Replacements in a nanobody against a DUF6922 domain-containing protein

The target is a DUF6922 domain-containing protein from Flavobacteriaceae; the sequence used may be one domain of it. The binder is a nanobody (VHH) of 124 residues, and both chains are numbered sequentially from their first residue.

Target sequence: MSKKKLHENHLNPTTFWDVDLNLLDSSKDRDFIIVRVLERGTDAEIQYIETAYSQQEIIASLESTKGVSKKTLNFYKTISL

Starting binder sequence: QVQLVESGGGSVQAGGSLRLSCAASGSISSFRLKAWFRQAPGKGREGVAVIALGANYADAVKGRFTISQDNAKNTLYLQMNSLKPEDTAMYYCAAHKSHKVVDDIFSPEEYDYWGQGTQVTVSS

Folding the sequences together gives this model.
């Protein structure tokens, strides 16, 4: 089962209001998907991302993405200690 | 619906140790944050230790207290060593259900589930 298909089953269009979910690439758009869900997703979406990706992958995506809130980055760094 | 029940409190001399337990009636591993809080007479509840993927401690207890969990037993623990009279308080187990980002993991307002508390008394 591809990661794109798995994401479609777990991601809501309302969280991704500005794009077509069918056009997101789980590899190229990984950082966008992770950060959007962690900042704006439902509890279910956040739980999915936290299960699908390691702490290091999540923190790397948050650090490499412009516009990430300090609140979000600090939270994930804190709970990963 | 998760219910939390603390145990292991008691009276000890300064320098002593206690191990608190918090039994959960449901799946405690599904909660984002699990925590111990304490409340001394006439004071507000204050965060002591929080566990998620890693453990976080209030400055007053760093190096003396250790939070841990056993998912198979649905139990959260607080090992308290080198106890001081200032540690005298009612100790509460708490859990946070939402996976959304919170401002302060030591803030009692962020926790949805609470136990009844267990008393710890440290005499000089």
């Amino acid at each position: 089962m591809s990661k794109k298909k798995l994401h479609e089953n777990h991601l809501n269009p309302t969280t991704f209001w500005d794009v077509d979910l069918n056009l997101l690439d789980s590899s190229k758009d990984r950082d966008f998907i992770i950060v959007r869900v962690l900042e704006r997703g439902t509890d279910a979406e956040i739980q999915y991302i936290e299960t699908a990706y390691s702490q290091q992958e999540i923190i790397a995506s948050l650090e490499s993405t412009k516009g990430v809130s300090k609140k979000t980055l600090n939270f994930y760094k804190t709970i990963s200690l | 619906q998760v219910q939390l029940v603390e145990s292991g409190g008691g009276s000890v001399q300064a320098g002593g140790s206690l191990r608190l337990s918090c039994a959960a009636s449901g799946s405690i591993s599904s909660f984002r944050l699990k925590a111990w809080f304490r409340q001394a007479p006439g004071k507000g509840r204050e965060g002591v230790a929080v566990i998620a993927l890693g453990a976080n401690y209030a400055d007053a207890v760093k190096g003396r207290f250790t939070i841990s969990q056993d998912n198979a037993k649905n139990t959260l623990y607080l090992q308290m060593n080198s106890l001081k009279p200032e540690d005298t308080a009612m100790y509460y187990c708490a859990a946070h259900k939402s996976h959304k980002v919170v401002d302060d993991i030591f803030s009692p307002e962020e926790y949805d589930y609470w136990g009844q508390g267990t008393q710890v008394t440290v005499s000089s």

The modelled site on the target is mostly helical. Its helices contribute L38, R40, D43, I46, Q47, E50, Q55, K71, T72, F75, Y76, T78 and I79, and its loops add G41, T42, S80 and L81. The surface is therefore mixed: acidic at D43 and E50, basic at R40 and K71, and greasy or aromatic around I46, F75, Y76, I79 and L81. Nothing was measured in a laboratory: the structures were computed, and each effect was called from a structure prediction model's own rating of the interface. Every round started from the working design, meaning the best binder found up to that point.

Round 1. On the matter of G54→T, predicted binding was unaffected, and the starting binder remained the working design. Position 54 lies in the second binding loop (CDR2). Neither the glycine nor the threonine version was placed on the target with any confidence, so no contact could be assigned to either residue. Threonine adds a small, partly polar side chain where glycine has none, and the prediction registered no clear difference.

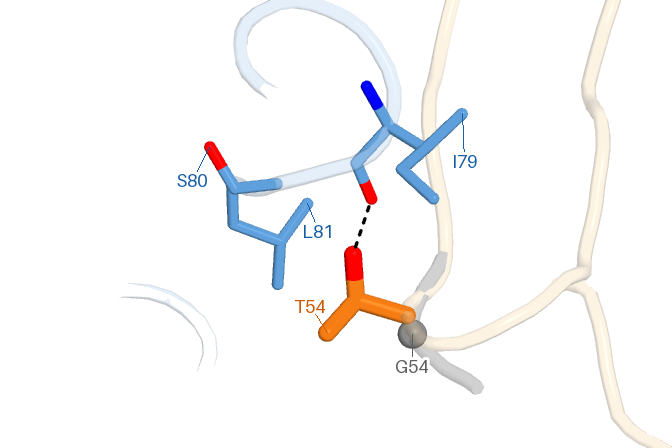
Close-up of G54→T, with the old side chain gray, the new one orange and target residues I79, S80 and L81 blue; the old binder is laid onto the new pose. In every panel, a dashed line is a polar contact in that particular model; a bond that most other predictions lack is treated as absent in the text.

Round 2. What G54→I did, basically, was reduce predicted binding, so glycine stayed. Again neither version had a trustworthy placement, and the contacts cannot explain the drop. Isoleucine resembles threonine in size but lacks its hydroxyl group, so a purely greasy side chain may suit this position less well. That is a tentative inference.

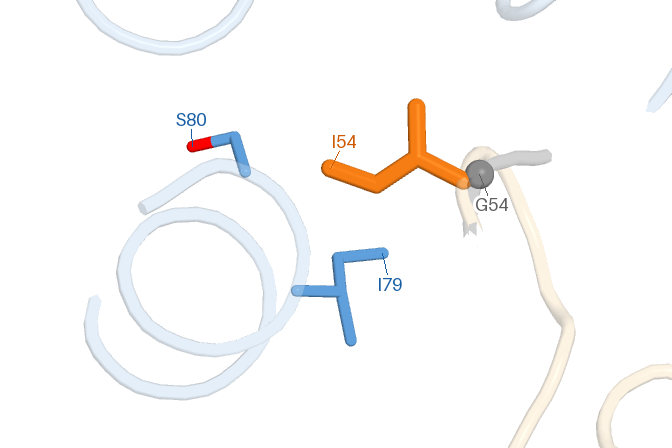
Close-up of G54→I beside target residues I79 and S80, with the old binder laid onto the new pose.

Round 3. D103→F in the binder: likely on par with the working design, which was kept unchanged. Position 103 is in the long third loop (CDR3). The replacement exchanged a negative charge for a large aromatic ring, yet the model could not settle on a reliable placement before or after. With no dependable contacts to compare, the lack of effect has no structural explanation.

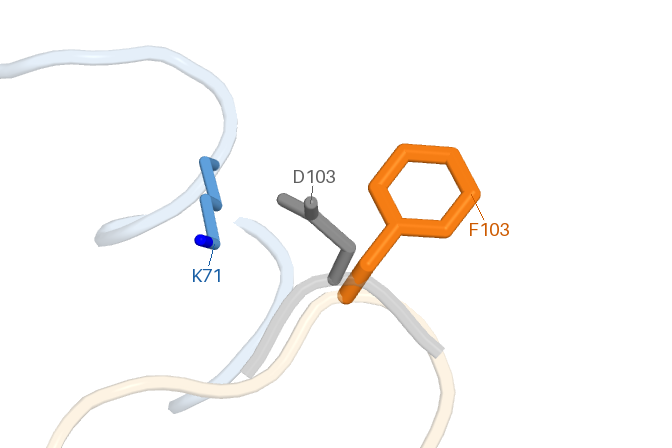
Close-up of D103→F with target residue K71.

Round 4. On the matter of G54→Q together with V101→F, predicted binding suffered, and neither replacement was carried forward. The first lengthened a CDR2 position with a polar side chain; the second enlarged a greasy CDR3 residue into an aromatic one. No firm contacts were available for either version. Since the two were made together, the loss cannot be assigned to one of them.

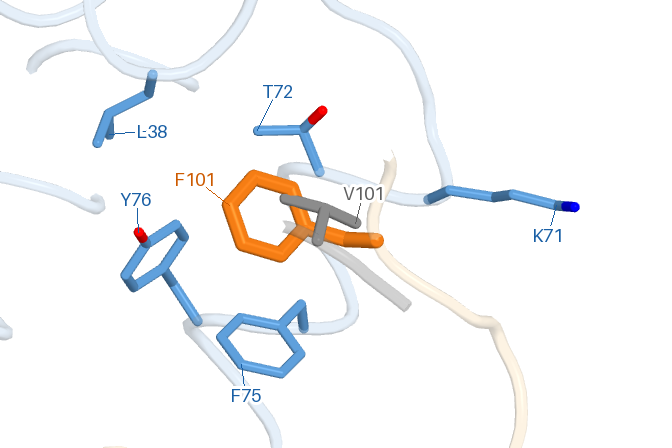
Close-up of V101→F with target residues L38, K71, T72, F75 and Y76.

Round 5. What R32→N did, basically, was reduce predicted binding, so the arginine was retained. Residue 32 belongs to the first binding loop (CDR1). Asparagine is shorter than arginine and carries no charge. The poses were still too uncertain to show what either side chain touched, but the loss of a positive charge facing a site with acidic residues is a plausible reason.

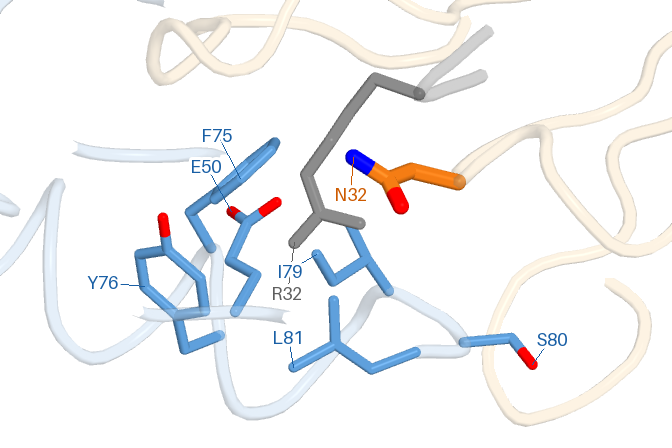
Close-up of R32→N with target residues E50, F75, Y76, I79, S80 and L81.

Round 6. R32→K in the binder: likely a better binder than the working design, and it became the new one. Lysine keeps the positive charge of arginine on a slimmer side chain. With it, the model produced a confident placement, in which K32 formed a salt bridge with the target's E50 and rested against F75. Opposite charges make the E50 pairing easy to understand. Why lysine outranked arginine is less clear, because the arginine version had no reliable contacts for comparison.

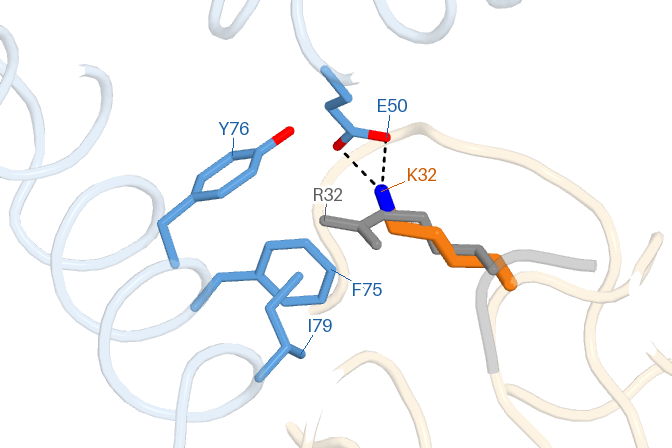
Close-up of R32→K with target residues E50, F75, Y76 and I79.

Round 7. On the matter of G54→P together with N56→L, predicted binding suffered badly, and both were dropped. In the working design, the backbone of G54 was hydrogen-bonded to the backbone of the target's I79, while the side chain of N56 formed a hydrogen bond to the backbone of T78. Both interactions disappeared along with the confident pose. Leucine's side chain cannot form hydrogen bonds and proline restricts the backbone, so either could have contributed; the round does not separate them.

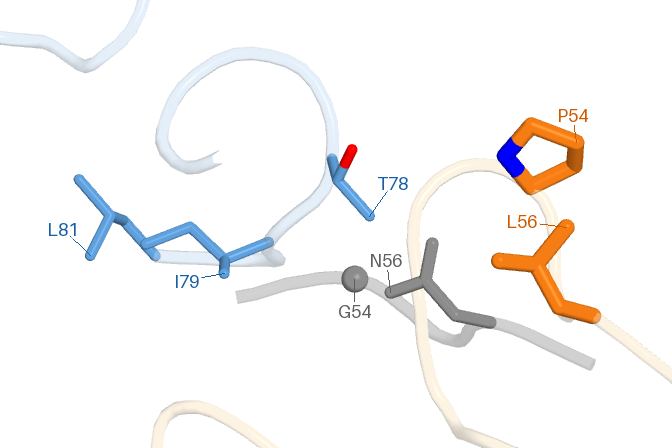
Close-up of G54→P and N56→L with target residues T78, I79 and L81.

Round 8. What N56→V and H99→F did together, basically, was boost predicted binding, and both entered the working design. In CDR2, V56 gave up the asparagine's hydrogen bond to the backbone of T78 and instead made nonpolar contact with T78. In CDR3, H99 had contacted I46 and Q47, hydrogen-bonded to E50, and used its backbone to hydrogen-bond to D43. F99 kept that backbone bond and the contacts with I46 and Q47, added contact with D43, and lost the bond to E50. Nearby, the binder's L53 now touched E50 and Y76, and its backbone hydrogen-bonded to Q55. The gain may reflect more nonpolar contact outweighing the lost polar bonds, but neither replacement can claim it alone.

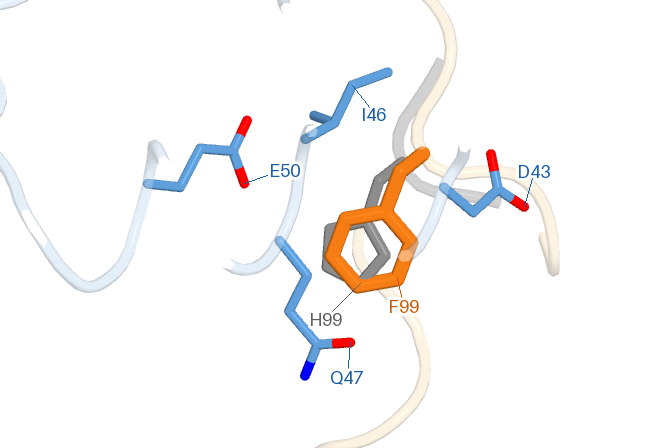
Close-up of H99→F with target residues D43, I46, Q47 and E50.

Round 9. K32→R in the binder: likely a better binder than the working design, and arginine returned to CDR1. Both side chains made the same predicted contacts: a salt bridge with E50, packing against F75 and a hydrogen bond to Y76. The only recorded change elsewhere was a loss, that of the L53 backbone bond to Q55. The contacts therefore do not explain the gain. The order of lysine and arginine had reversed since round 6, in a binder that now carried V56 and F99, which suggests that the better choice depends on the surrounding residues.

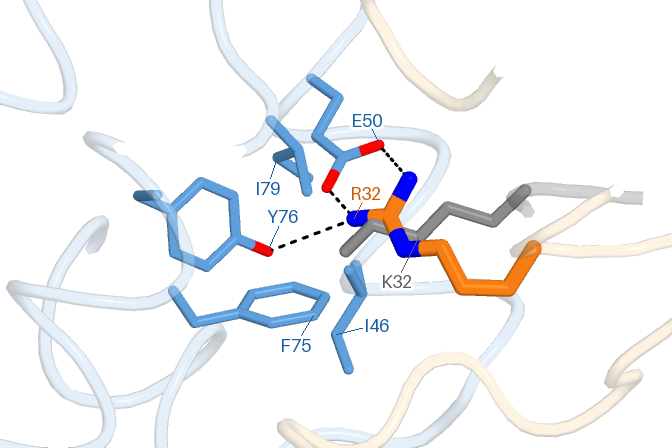
Close-up of K32→R with target residues I46, E50, F75, Y76 and I79.

Round 10. On the matter of A55→G together with F99→D, predicted binding suffered badly, and the working design stood. A55 had made only marginal contact with the target's L81. F99 had done much more, packing against D43, I46 and Q47 while its backbone held D43. The confident pose vanished with the pair. Aspartate would bring a negative charge close to the acidic D43 and E50, a likely source of repulsion, although this round alone could not exclude a contribution from position 55.

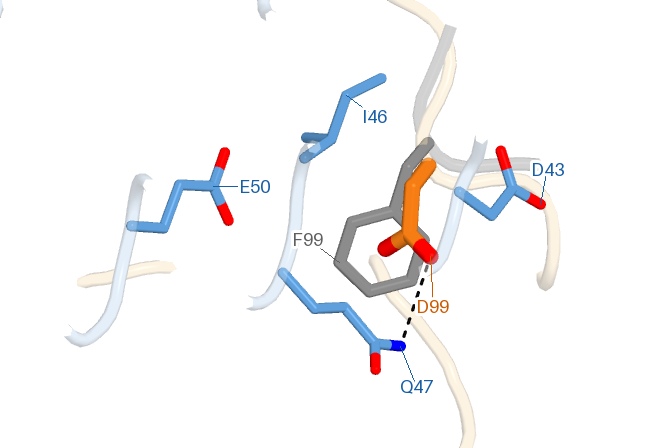
Close-up of F99→D with target residues D43, I46, Q47 and E50.

Round 11. What V102→P did, basically, was sharply reduce predicted binding, so valine stayed. The new proline still packed against the target's F75, just as valine had. The changes appeared around it: V101 gained a backbone hydrogen bond to K71, while D103 lost its packing on K71 and I105 lost contact with T78 and I79. Proline's rigid ring probably disturbed the course of CDR3, costing neighboring residues their contacts.

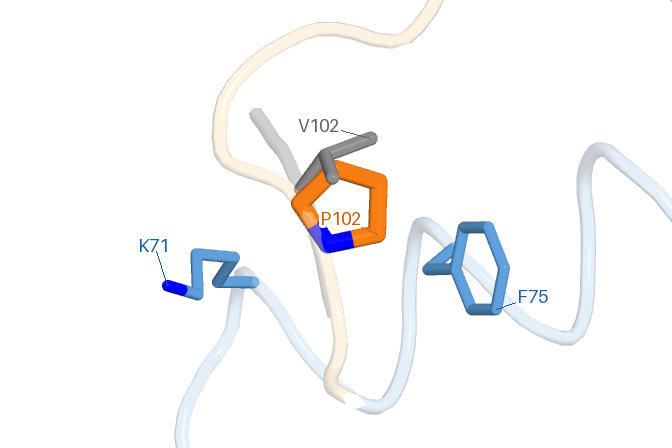
Close-up of V102→P with target residues K71 and F75.

Round 12. G54→S with D103→E in the binder: likely a better binder than the working design, and both were carried forward. S54 preserved the backbone-to-backbone hydrogen bond with I79, added a side-chain hydrogen bond to the backbone of I79, and packed against L81. At the other position, D103 had packed on K71 and formed a salt bridge with it, whereas E103 hardly made contact. The new contacts at S54 offer the more natural explanation, but the two replacements were never tested apart.

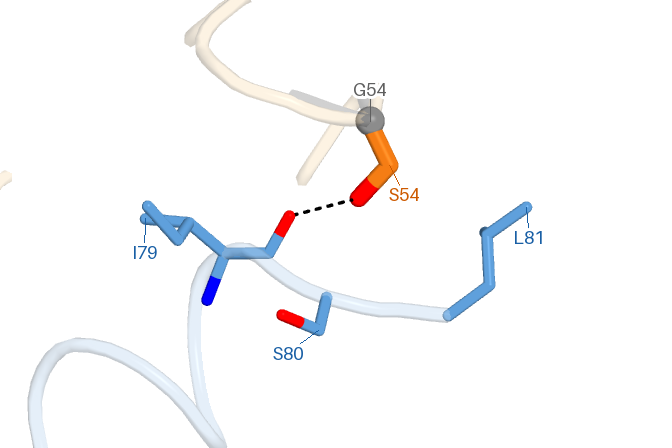
Close-up of G54→S with target residues I79, S80 and L81.

Round 13. On the matter of F99→D, predicted binding suffered badly, and phenylalanine was kept. Here the replacement was made alone, so the large loss belongs to it in this working design. The packing on D43, I46 and Q47 and the backbone bond to D43 could no longer be seen in a reliable pose. Placing a negative charge beside D43 and E50 remains the likeliest reason.

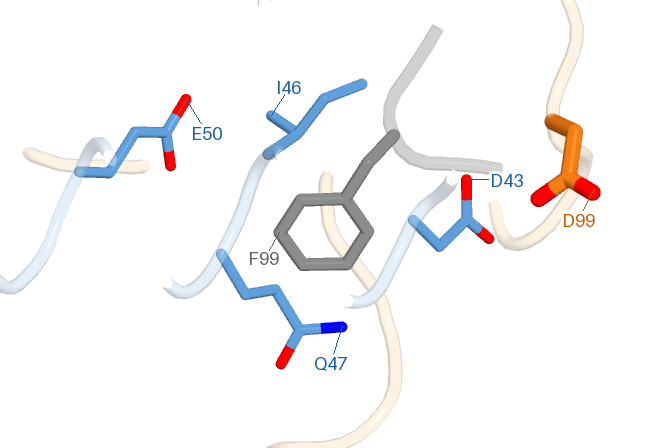
Close-up of F99→D with target residues D43, I46, Q47 and E50, the variant laid onto the earlier design's pose.

Round 14. What S98→R did, basically, was sharply reduce predicted binding, so serine remained. This CDR3 serine had only grazed the target's D43. Arginine formed a salt bridge with D43, an apparently favorable pairing of opposite charges, yet the design fared far worse. The contacts do not account for this. Arginine's much greater bulk may have been poorly tolerated, and the result shows that an added salt bridge does not guarantee a better predicted interface.

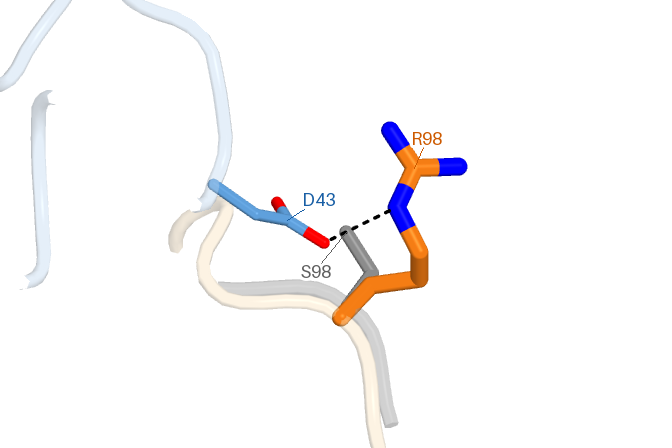
Close-up of S98→R with target residue D43.

Round 15. S54→K in the binder: likely on par with the working design, which kept its serine. K54 lost both hydrogen bonds to I79 but touched I79, S80 and L81, and its side chain hydrogen-bonded to the backbone of L81. L53 also lost its packing on Y76. The new contacts may roughly have offset the lost ones, since both side chains can form polar bonds at this edge of the site.

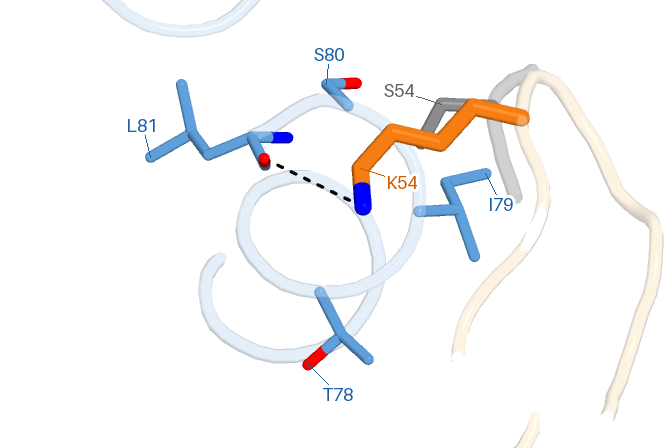
Close-up of S54→K with target residues T78, I79, S80 and L81.

Round 16. On the matter of S98→Q together with V101→F, predicted binding suffered badly, and neither was retained. S98 had little contact to lose, but V101 had packed against K71, T72 and F75. No dependable pose survived. Both new side chains are larger than the old ones, so crowding is a reasonable suspicion, though the shares of the two cannot be divided.

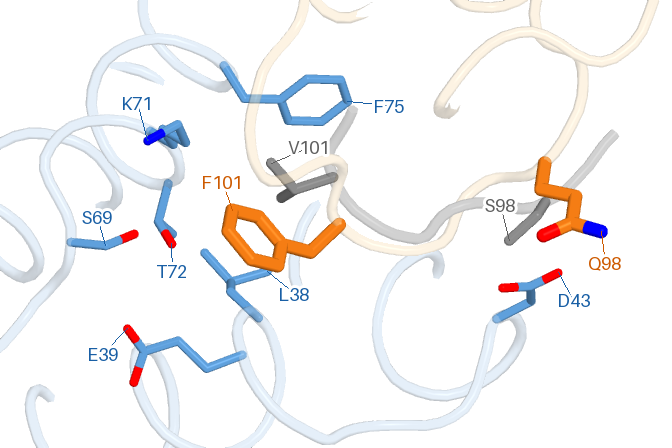
Close-up of S98→Q and V101→F with target residues L38, E39, D43, S69, K71, T72 and F75.

Round 17. What L53→S and F99→R did together, basically, was reduce predicted binding, and the working design was unchanged. L53 had packed against E50, Q55, Y76 and I79; S53 replaced this with side-chain hydrogen bonds to Q55 and to the backbone of I79. R99 preserved all of F99's contacts and added a salt bridge with E50. S98 gained a hydrogen bond to D43, but R32 lost its bond to Y76. The lost greasy contact at position 53 is a possible reason, as the new polar bonds evidently did not compensate, but the pair was not separated.

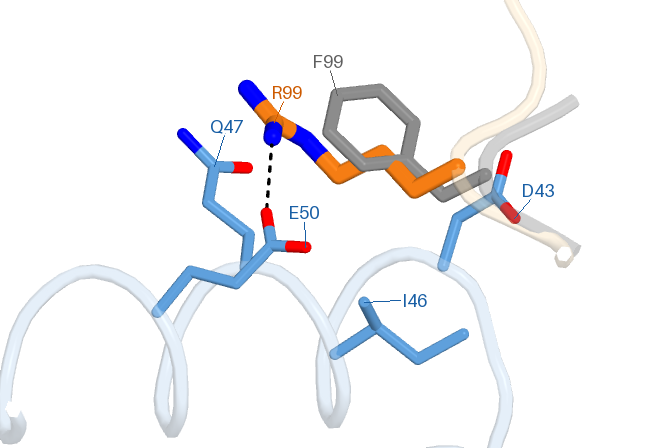
Close-up of F99→R with target residues D43, I46, Q47 and E50.

Round 18. L53→I with I105→E in the binder: likely a far poorer binder than the working design, so both original residues stayed. L53 had the broad contacts just described, and I105 in CDR3 had packed against F75, T78 and I79. The confident pose was lost. Putting a charged glutamate in I105's largely nonpolar surroundings is a probable problem, but the change of shape at position 53 may also have contributed.

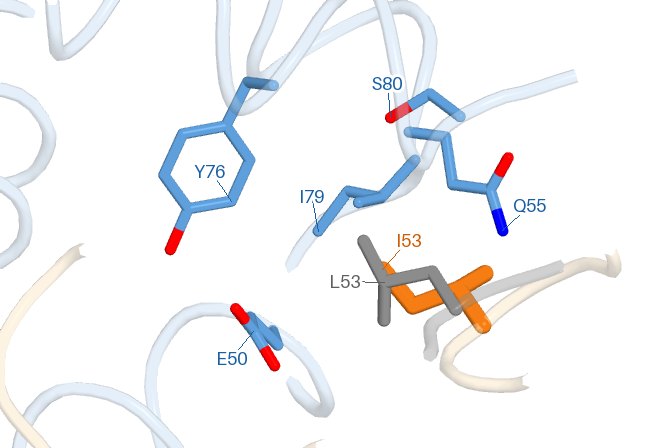
Close-up of L53→I with target residues E50, Q55, Y76, I79 and S80, the variant laid onto the earlier design's pose.

Round 19. On the matter of V56→H together with V102→Y, predicted binding suffered badly, and neither was adopted. V56 had packed against T78, and V102 against F75. Both contacts were lost with the reliable pose. Each replacement swapped a compact greasy side chain for a larger ring with polar character, which may fit these places poorly; which of them did the damage is unknown.

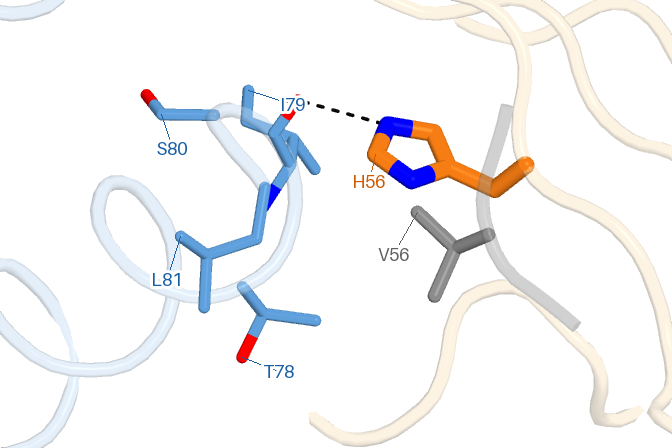
Close-up of V56→H with target residues T78, I79, S80 and L81.

The best design overall was the one reached in round 12, predicted to be far better than the start. It differs from the starting binder by S54, V56, F99 and E103; position 32 had returned to arginine.

Final binder sequence: QVQLVESGGGSVQAGGSLRLSCAASGSISSFRLKAWFRQAPGKGREGVAVIALSAVYADAVKGRFTISQDNAKNTLYLQMNSLKPEDTAMYYCAAHKSFKVVEDIFSPEEYDYWGQGTQVTVSS

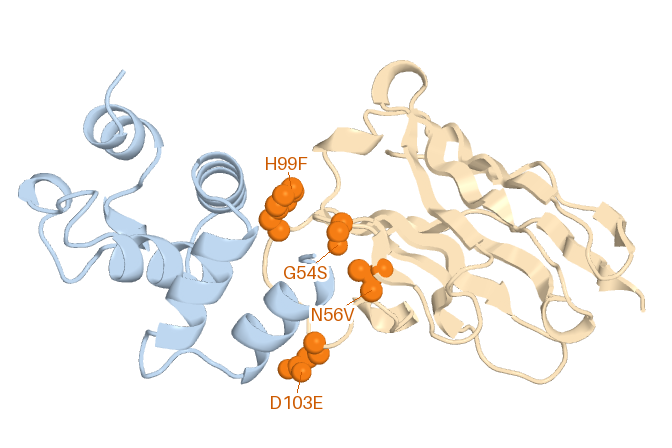
The whole final complex, with the target pale blue, the binder pale orange and the side chains that differ from the start shown as orange spheres.

What this target wants, as far as the predictions show, is a greasy center framed by a few well-placed polar bonds. At position 32 they favor a positive charge to pair with the target's E50, with arginine preferred in the final setting. At 99 they favor phenylalanine against D43, I46 and Q47, and clearly disfavor aspartate. L53, V101, V102 and I105 supply nonpolar contact around I79, K71, T72, F75, Y76 and T78. Proline at 102 was strongly disfavored on its own, while the evidence against changing the other three comes only from paired replacements. V56 adds contact with T78, also judged only in pairs. Position 54 accepts serine or lysine about equally, and isoleucine looked worse there in the starting binder. Position 98 appears best left small, even though D43 invites a positive charge. Position 103 seems less demanding, with E103 adding little contact. The predictions favor protecting the nonpolar core first, matching charge at E50, and avoiding new negative charge near D43 and E50.